# Nanobody variants against a Methanomicrobiales STAS domain

A loop histidine, set among helices and strands, marked the nanobody's site on this STAS domain-containing protein from Methanomicrobiales. All structures and binding effects described here were computed, not measured.

Target: MEITTTEIENIQIIKISGRIDSSTAPDAEETLRGYAQSEEGPVIIDGSELKYISSGGLRVLLTIEKEIAKEGRHIILCSLRPDVEKIFRLTGFSSIFSIHPSIDAAVAHLRG

Starting nanobody: EVQLLESGGGEVQPGGSLRLSCAASGFTFSENIMSWYRQAPGKQREWVSTIYLLGFALYAESVKGRFTISRDNAKNTLYLQMSSLRAEDTAVYYCATAPLGGPLSGRGGNYYWGQGTLVTVKP

The two are predicted to dock like this:
């Protein structure tokens, strides 16, 4: 599992690659919290290389969402693979996290 | 234009209950995350609760178990049911939303707020 960042139009994009499961979830939580605390605005996650997410991984995302929601900030997901996106929809997390087909779509949503 | 109008505040004794309402217009209510905040005299505004599109809710630890946030998408109305009220719950209560998914600056830039409704819990 790897987590990296880029910046597009002054918006930080967090890319998660590989798997978020019980063995990687603690590291994912620490890393995502660090990025969320060091930046402003919504937390945009590029899931184009995210191959798998467990229930523990979904709970990590919810933990971060709870922390930033107090500030009016939210997690926005983009580029999820169909099998991963299905997990979000079947578990009901698609009603919590805004899911977009691409980085460009997510950025357009934020700009209105 | 986005409008949020709180109502239902008033005076109650400790242990009492109130139900706050927030009438919303000017945006697609059912597609937006909604929140309650409060501000006690001389203090910073603090987060109380957030409700997501299908009813999932988060609460500040200080109100968990005593307050219930809910929404009626057909009526474009957000609610806060408050019970077991304490003196420290005395505040002006605000509903809030960020219809464009949040501010690009991240510090509450495009957040819309109502005018507030006063809740007073008597000593």
């Amino acid at each position: 599992m790897e987590i990296t960042t880029t910046e597009i139009e002054n918006i930080q994009i967090i890319k998660i690659s590989g798997r978020i499961d019980s063995s990687t979830a603690p590291d994912a939580e620490e890393t995502l919290r660090g990025y969320a605390q060091s930046e402003e605005g919504p937390v945009i996650i590029d899931g184009s290389e995210l191959k798998y997410i467990s229930s523990g991984g979904l709970r990590v995302l919810l933990t971060i969402e709870k922390e930033i929601a107090k500030e009016g900030r939210h997690i926005i997901l983009c580029s999820l693979r169909p099998d991963v996106e299905k997990i979000f929809r079947l578990t009901g997390f698609s009603s919590i996290f805004s899911i977009h087909p691409s980085i460009d779509a997510a950025v357009a949503h934020l700009r209105g | 234009e986005v409008q949020l109008l709180e109502s239902g505040g008033g005076e109650v004794q400790p242990g009492g209950s109130l139900r706050l309402s927030c009438a919303a217009s000017g945006f697609t209510f059912s597609e937006n995350i909604m929140s309650w905040y409060r501000q006690a005299p001389g203090k910073q505004r603090e987060w109380v609760s957030t409700i997501y599109l299908l009813g999932f809710a988060l609460y500040a630890e200080s109100v968990k178990g005593r307050f219930t946030i809910s929404r009626d998408n057909a009526k474009n109305t957000l609610y806060l049911q408050m019970s077991s009220l304490r003196a420290e719950d005395t505040a002006v209560y605000y509903c809030a939303t960020a219809p464009l998914g949040g501010p690009l600056s991240g510090r509450g830039g495009n957040y819309y707020w109502g005018q507030g409704t006063l809740v007073t819990v008597k000593p």

The histidine, target H74, lay against I33 of the binder's CDR1. CDR2 covered target L62, E65, S95 and I96, the framework met target K66 and K70, and CDR3 reached target G72 and L110. Residues were numbered sequentially along each chain, without an antibody scheme. Each step was compared with the parent, the best design up to that point.

## 1. T50Y

Binder T50, in CDR2, only grazed target A69. With tyrosine there, the nanobody was predicted to bind far worse. No reliable pose emerged, possibly because the ring needed more room than this position offered.

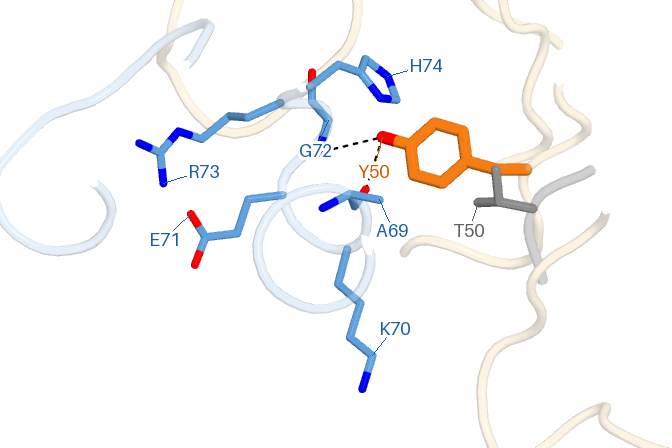
T50Y near target A69, K70 and H74, with the old side chain gray, the new one orange and target residues blue. Each close-up shows one of several predicted models, with close polar atoms joined by dashes; the text counts only contacts that most of the models share.

## 2. P103W

In CDR3, P103 had no lasting contact with the target. The tryptophan variant was predicted to bind better and became the parent. W103 lay against target G41, P42 and L110 and formed a backbone-to-backbone hydrogen bond with L110. Elsewhere, binder W47, Y59 and E61 engaged target K66 through packing, a backbone hydrogen bond and a salt bridge, respectively. The broad ring probably covered a nonpolar patch that proline could not reach.

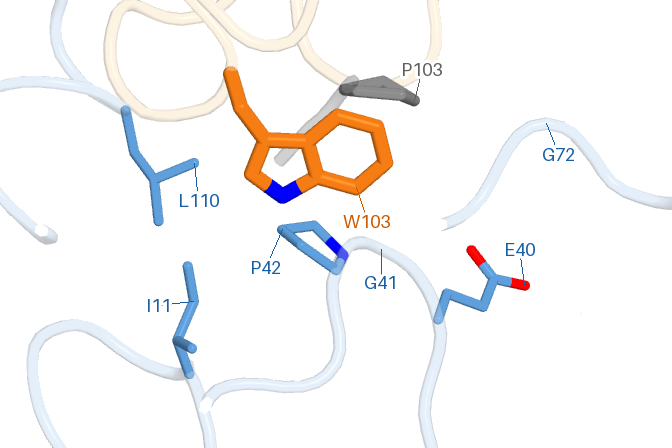
P103W with target G41, P42 and L110.

## 3. Y52N/F56A

Both mutations replaced CDR2 aromatics: Y52 hydrogen-bonded to target E65 and rested against E65 and I96, while F56 covered target L62 and I96. The pair was predicted to bind far worse, and the nanobody could not be placed with confidence. Losing both rings likely uncovered the hydrophobic helix surface, though neither mutation's share was isolated.

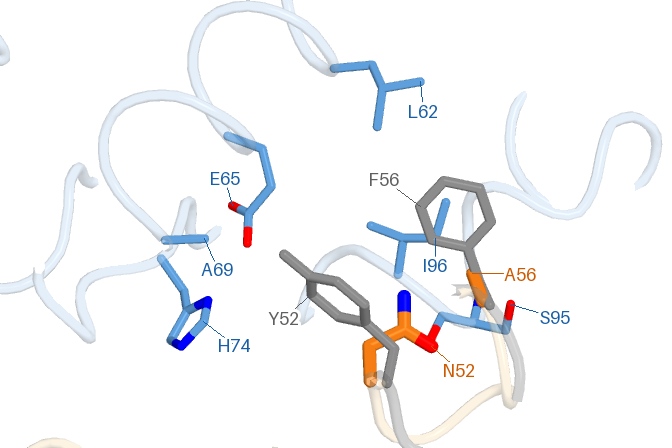
Y52N/F56A laid onto the parent's pose, with target L62, E65 and I96.

## 4. Y52K/L100F

Binder Y52 spanned target E65 and I96, and L100 in CDR3 leaned on target P42 and I76. This combination was predicted to bind far worse. It gave no dependable pose, so the contacts could not show which mutation was responsible.

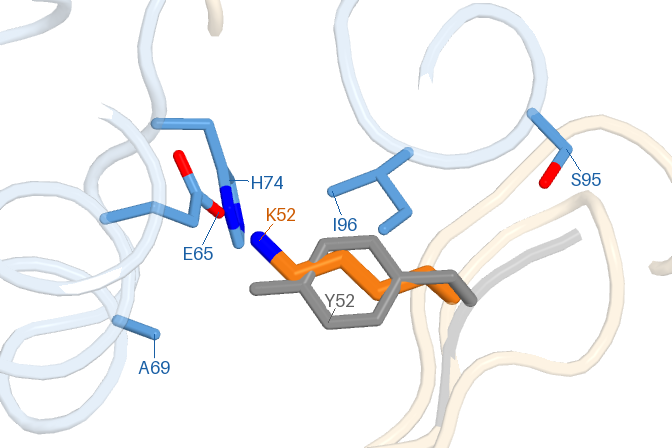
Y52K laid onto the parent's pose, with target E65, H74 and I96.

## 5. L53P

L53 in CDR2 made only glancing contact with target S95. Proline gave a design that was predicted to bind better, and it was carried forward with W103. P53 touched S95 just as lightly, and the contacts of binder W47, Y59 and E61 with target K66 disappeared. The contacts did not explain the gain, but proline may have stiffened CDR2 in a useful shape.

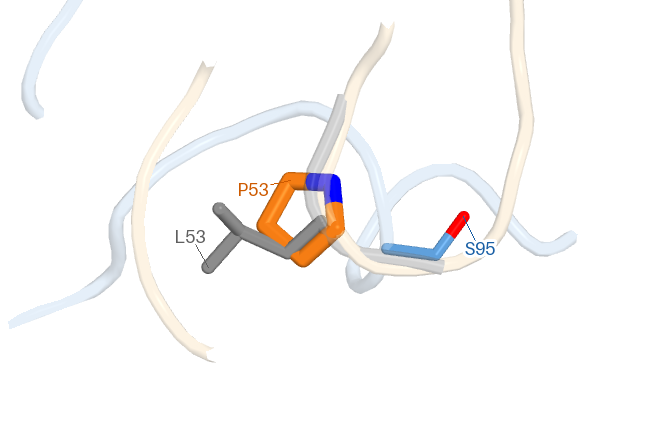
L53P beside target S95.

## 6. L100F

In the new parent, binder L100 rested against target H109. The phenylalanine variant was predicted to bind worse. F100 kept the same partner, so the cause was unclear, although a rigid ring may have fitted less well than a branched chain.

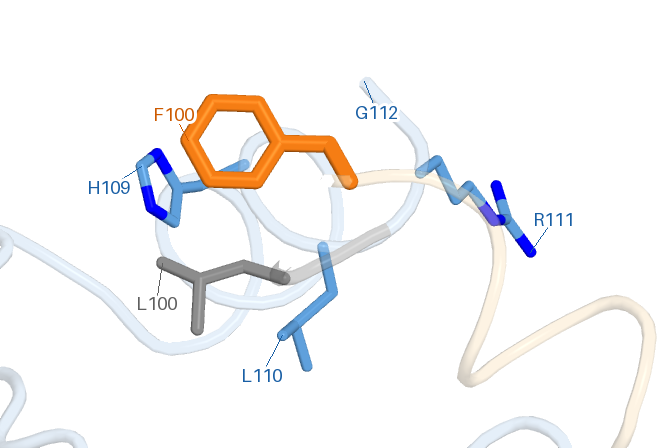
L100F near target H109 and L110, with the parent laid onto the new pose.

## 7. G106L

G106 in CDR3 brushed target E40. With leucine in its place, the design was predicted to bind worse. L106 merely skimmed target E71 and G72, so it probably cost the loop flexibility while burying little of its hydrophobic side chain.

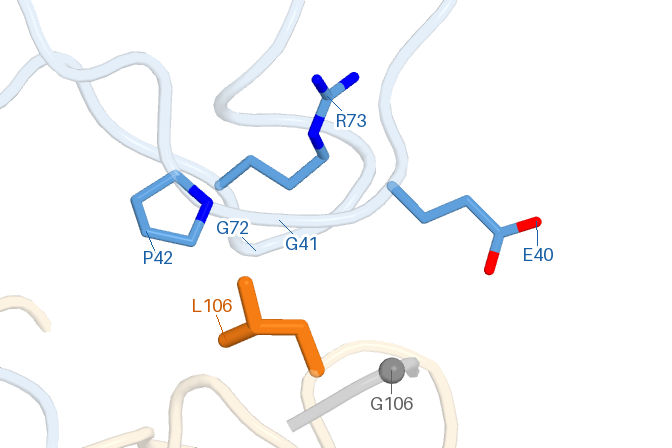
G106L near target E40, E71 and G72, with the parent laid onto the new pose.

## 8. I33T

I33 was the CDR1 residue packed against target H74. Threonine there was predicted to bind far worse. Yet T33 kept that packing and added a hydrogen bond to H74, while binder Y52 and L100 gained contacts with target H74 and L110, respectively. Binder F56 lost its hold on target L62. The new polar bond apparently could not make up for reduced hydrophobic coverage.

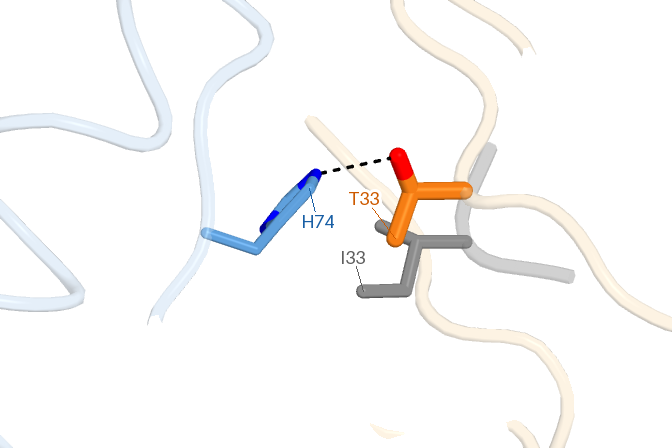
I33T beside target H74.

## 9. Y52K

This mutation, now on its own, replaced the CDR2 tyrosine that hydrogen-bonded to target E65 and lay across E65 and I96. The variant was predicted to bind far worse and had no trustworthy pose. Lysine could in principle pair with glutamate, but its charge seemed a poor substitute for a ring that supplied both packing and a hydrogen bond.

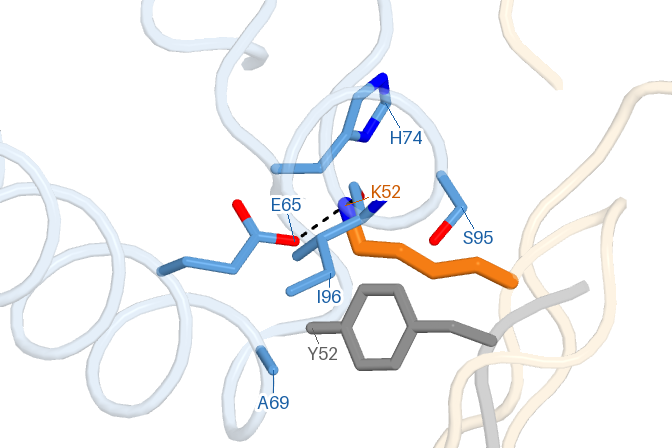
Y52K with target E65, H74 and I96.

## 10. L100Y

Tyrosine replaced binder L100, which sat against target H109. The result was predicted to bind worse. Y100 still met H109, as phenylalanine had in step 6, suggesting that an aromatic ring added bulk here without finding another partner.

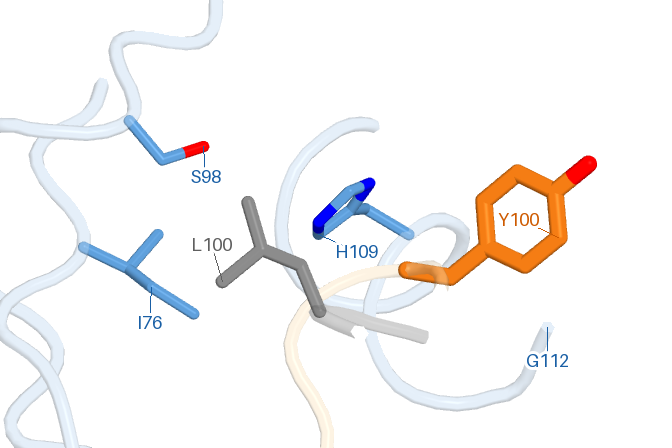
L100Y with target I76, S98 and H109.

## 11. A98L

A98, near the start of CDR3, was in faint contact with target G72. Enlarged to leucine, it gave a nanobody predicted to bind far worse. No convincing pose was found, perhaps because the longer side chain crowded the target loop or its own CDR3.

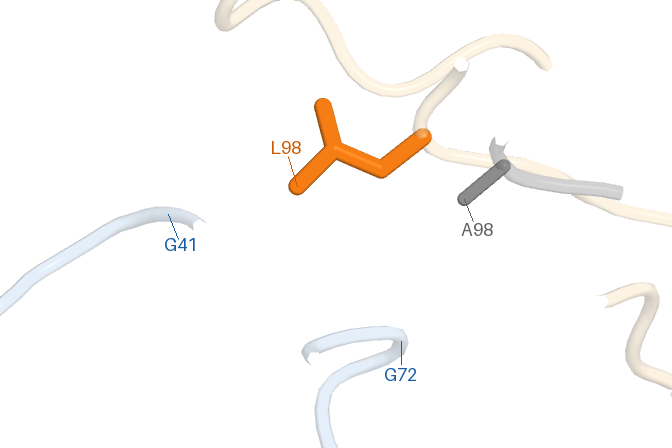
A98L with target G41 and G72.

## 12. T50V

Binder T50, which lightly touched target A69, was exchanged for the similarly sized valine. This variant was predicted to bind worse. V50 touched A69 just as lightly, leaving the loss unexplained by contacts. Taken with step 1, it suggested that both threonine's small size and its hydroxyl mattered.

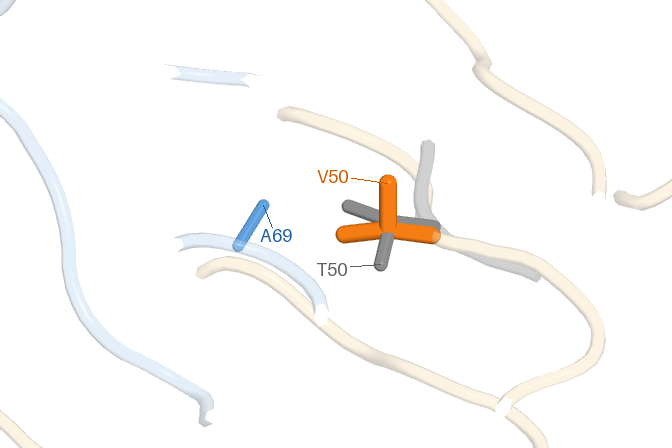
T50V beside target A69.

## 13. P53Q/G108I

P53 in CDR2 grazed target S95, and G108 in CDR3 grazed target E40 and G41. The double mutant was predicted to bind worse. Q53 had no stable target contact, I108 only brushed E40, and binder Y52 gained packing against target H74. Giving up proline's rigidity or glycine's freedom may have disturbed a loop, but the two effects were not separated.

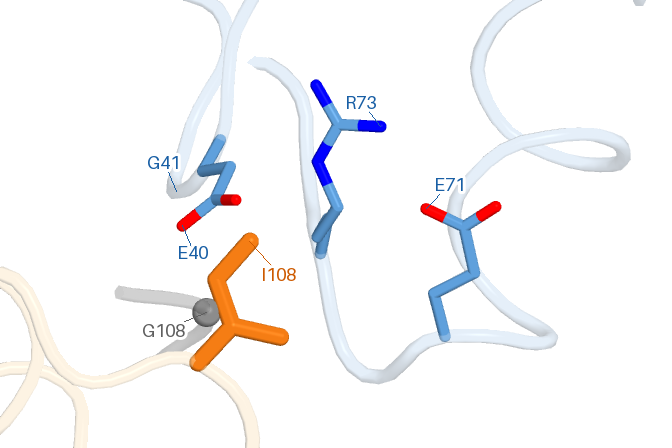
G108I with target E40, G41, E71 and R73.

## 14. A98Y

Tyrosine took the place of binder A98, which scarcely reached target G72. The nanobody was predicted to bind far worse. Even so, Y98 pressed against G72, binder W103 and L104 made backbone hydrogen bonds with target L110, and binder Y111 met target E71. These gains did not account for the outcome, though strain from added bulk would fit both this mutation and A98L.

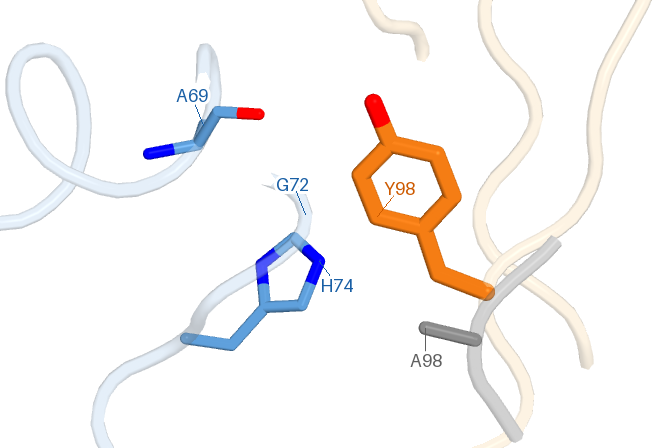
A98Y with target A69, G72 and H74.

## 15. Y111L

Y111 in CDR3 lay against target G72. With leucine substituted, the design was predicted to bind far worse. L111 made only marginal contact with target E71 and G72. In this pose, a branched side chain probably covered the glycine backbone less well than a flat ring.

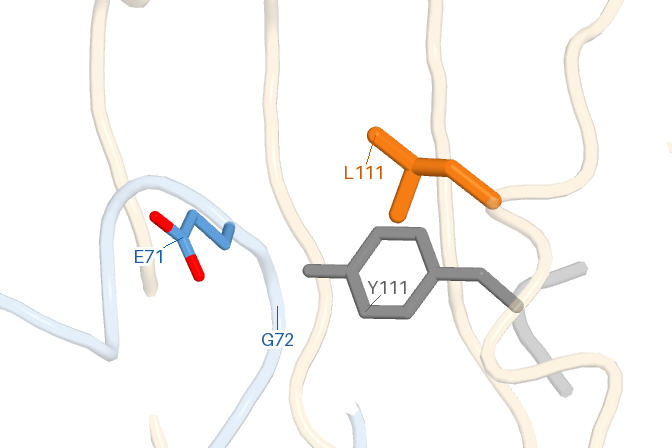
Y111L with target E71 and G72.

## 16. W103Y/Y111G

In CDR3, W103 covered target G41, P42 and L110, and Y111 rested on target G72. Together, the mutations gave a design predicted to bind better, and both were kept. Y103 retained the tryptophan's packing partners, G111 had no persistent target contact, and the pose shifted. Binder L100 gained packing against target S95, I96 and F97, while framework Y37 lost its hydrogen bond to the backbone of target K70. Removing the side chain at binder position 111 may have allowed a repositioning that leucine did not, but neither mutation could be credited alone.

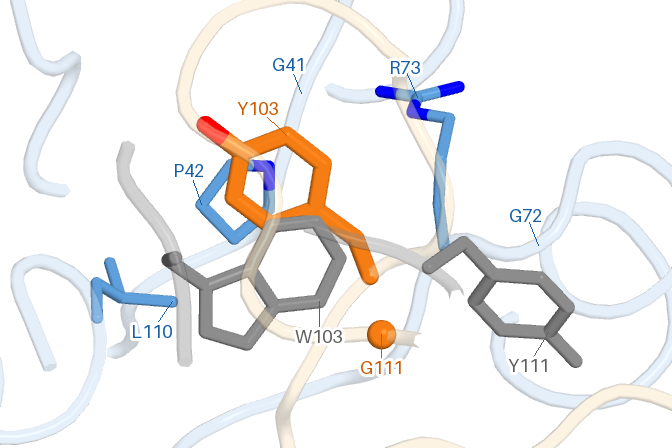
W103Y/Y111G near target G41, P42, G72 and L110, with the parent laid onto the new pose.

## The best design and what the target favored

The design from step 16 ranked highest. It differed from the start by L53P/P103Y/Y111G and was predicted to bind far better, with a moderately confident modelled interface.

Final nanobody: EVQLLESGGGEVQPGGSLRLSCAASGFTFSENIMSWYRQAPGKQREWVSTIYPLGFALYAESVKGRFTISRDNAKNTLYLQMSSLRAEDTAVYYCATAPLGGYLSGRGGNGYWGQGTLVTVKP

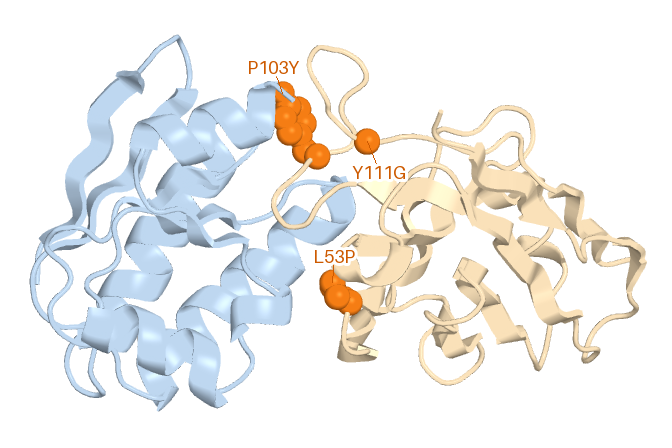
The final complex, with the target pale blue, the binder pale orange and side chains that differ from the start as orange spheres.

The predictions favored hydrophobic I33 against target H74 and a tyrosine at binder position 52, hydrogen-bonded to target E65 and covering I96. Binder F56 extended that cover to target L62, though it was never varied alone. The framework supported the interface, with W47 and L58 against target K70 and K66, and Y37 bonded to the backbone of target G72.

In CDR3, the predictions favored an aromatic at position 103, over target G41, P42 and L110. Position 100 suited leucine, which ended up along target S95 to S98 with backbone hydrogen bonds to S98 and H109. Binder L104 and N110 added hydrogen bonds to the backbones of target G72 and H109, respectively.

Binder positions with little contact also mattered, and the models preferred T50, P53, A98 and G106, with G111 supported only alongside Y103. They disfavored bulk at binder positions 50, 98 and 106, valine at 50, threonine at 33, lysine at 52, aromatics at 100 and leucine at 111, even where a mutation added contacts.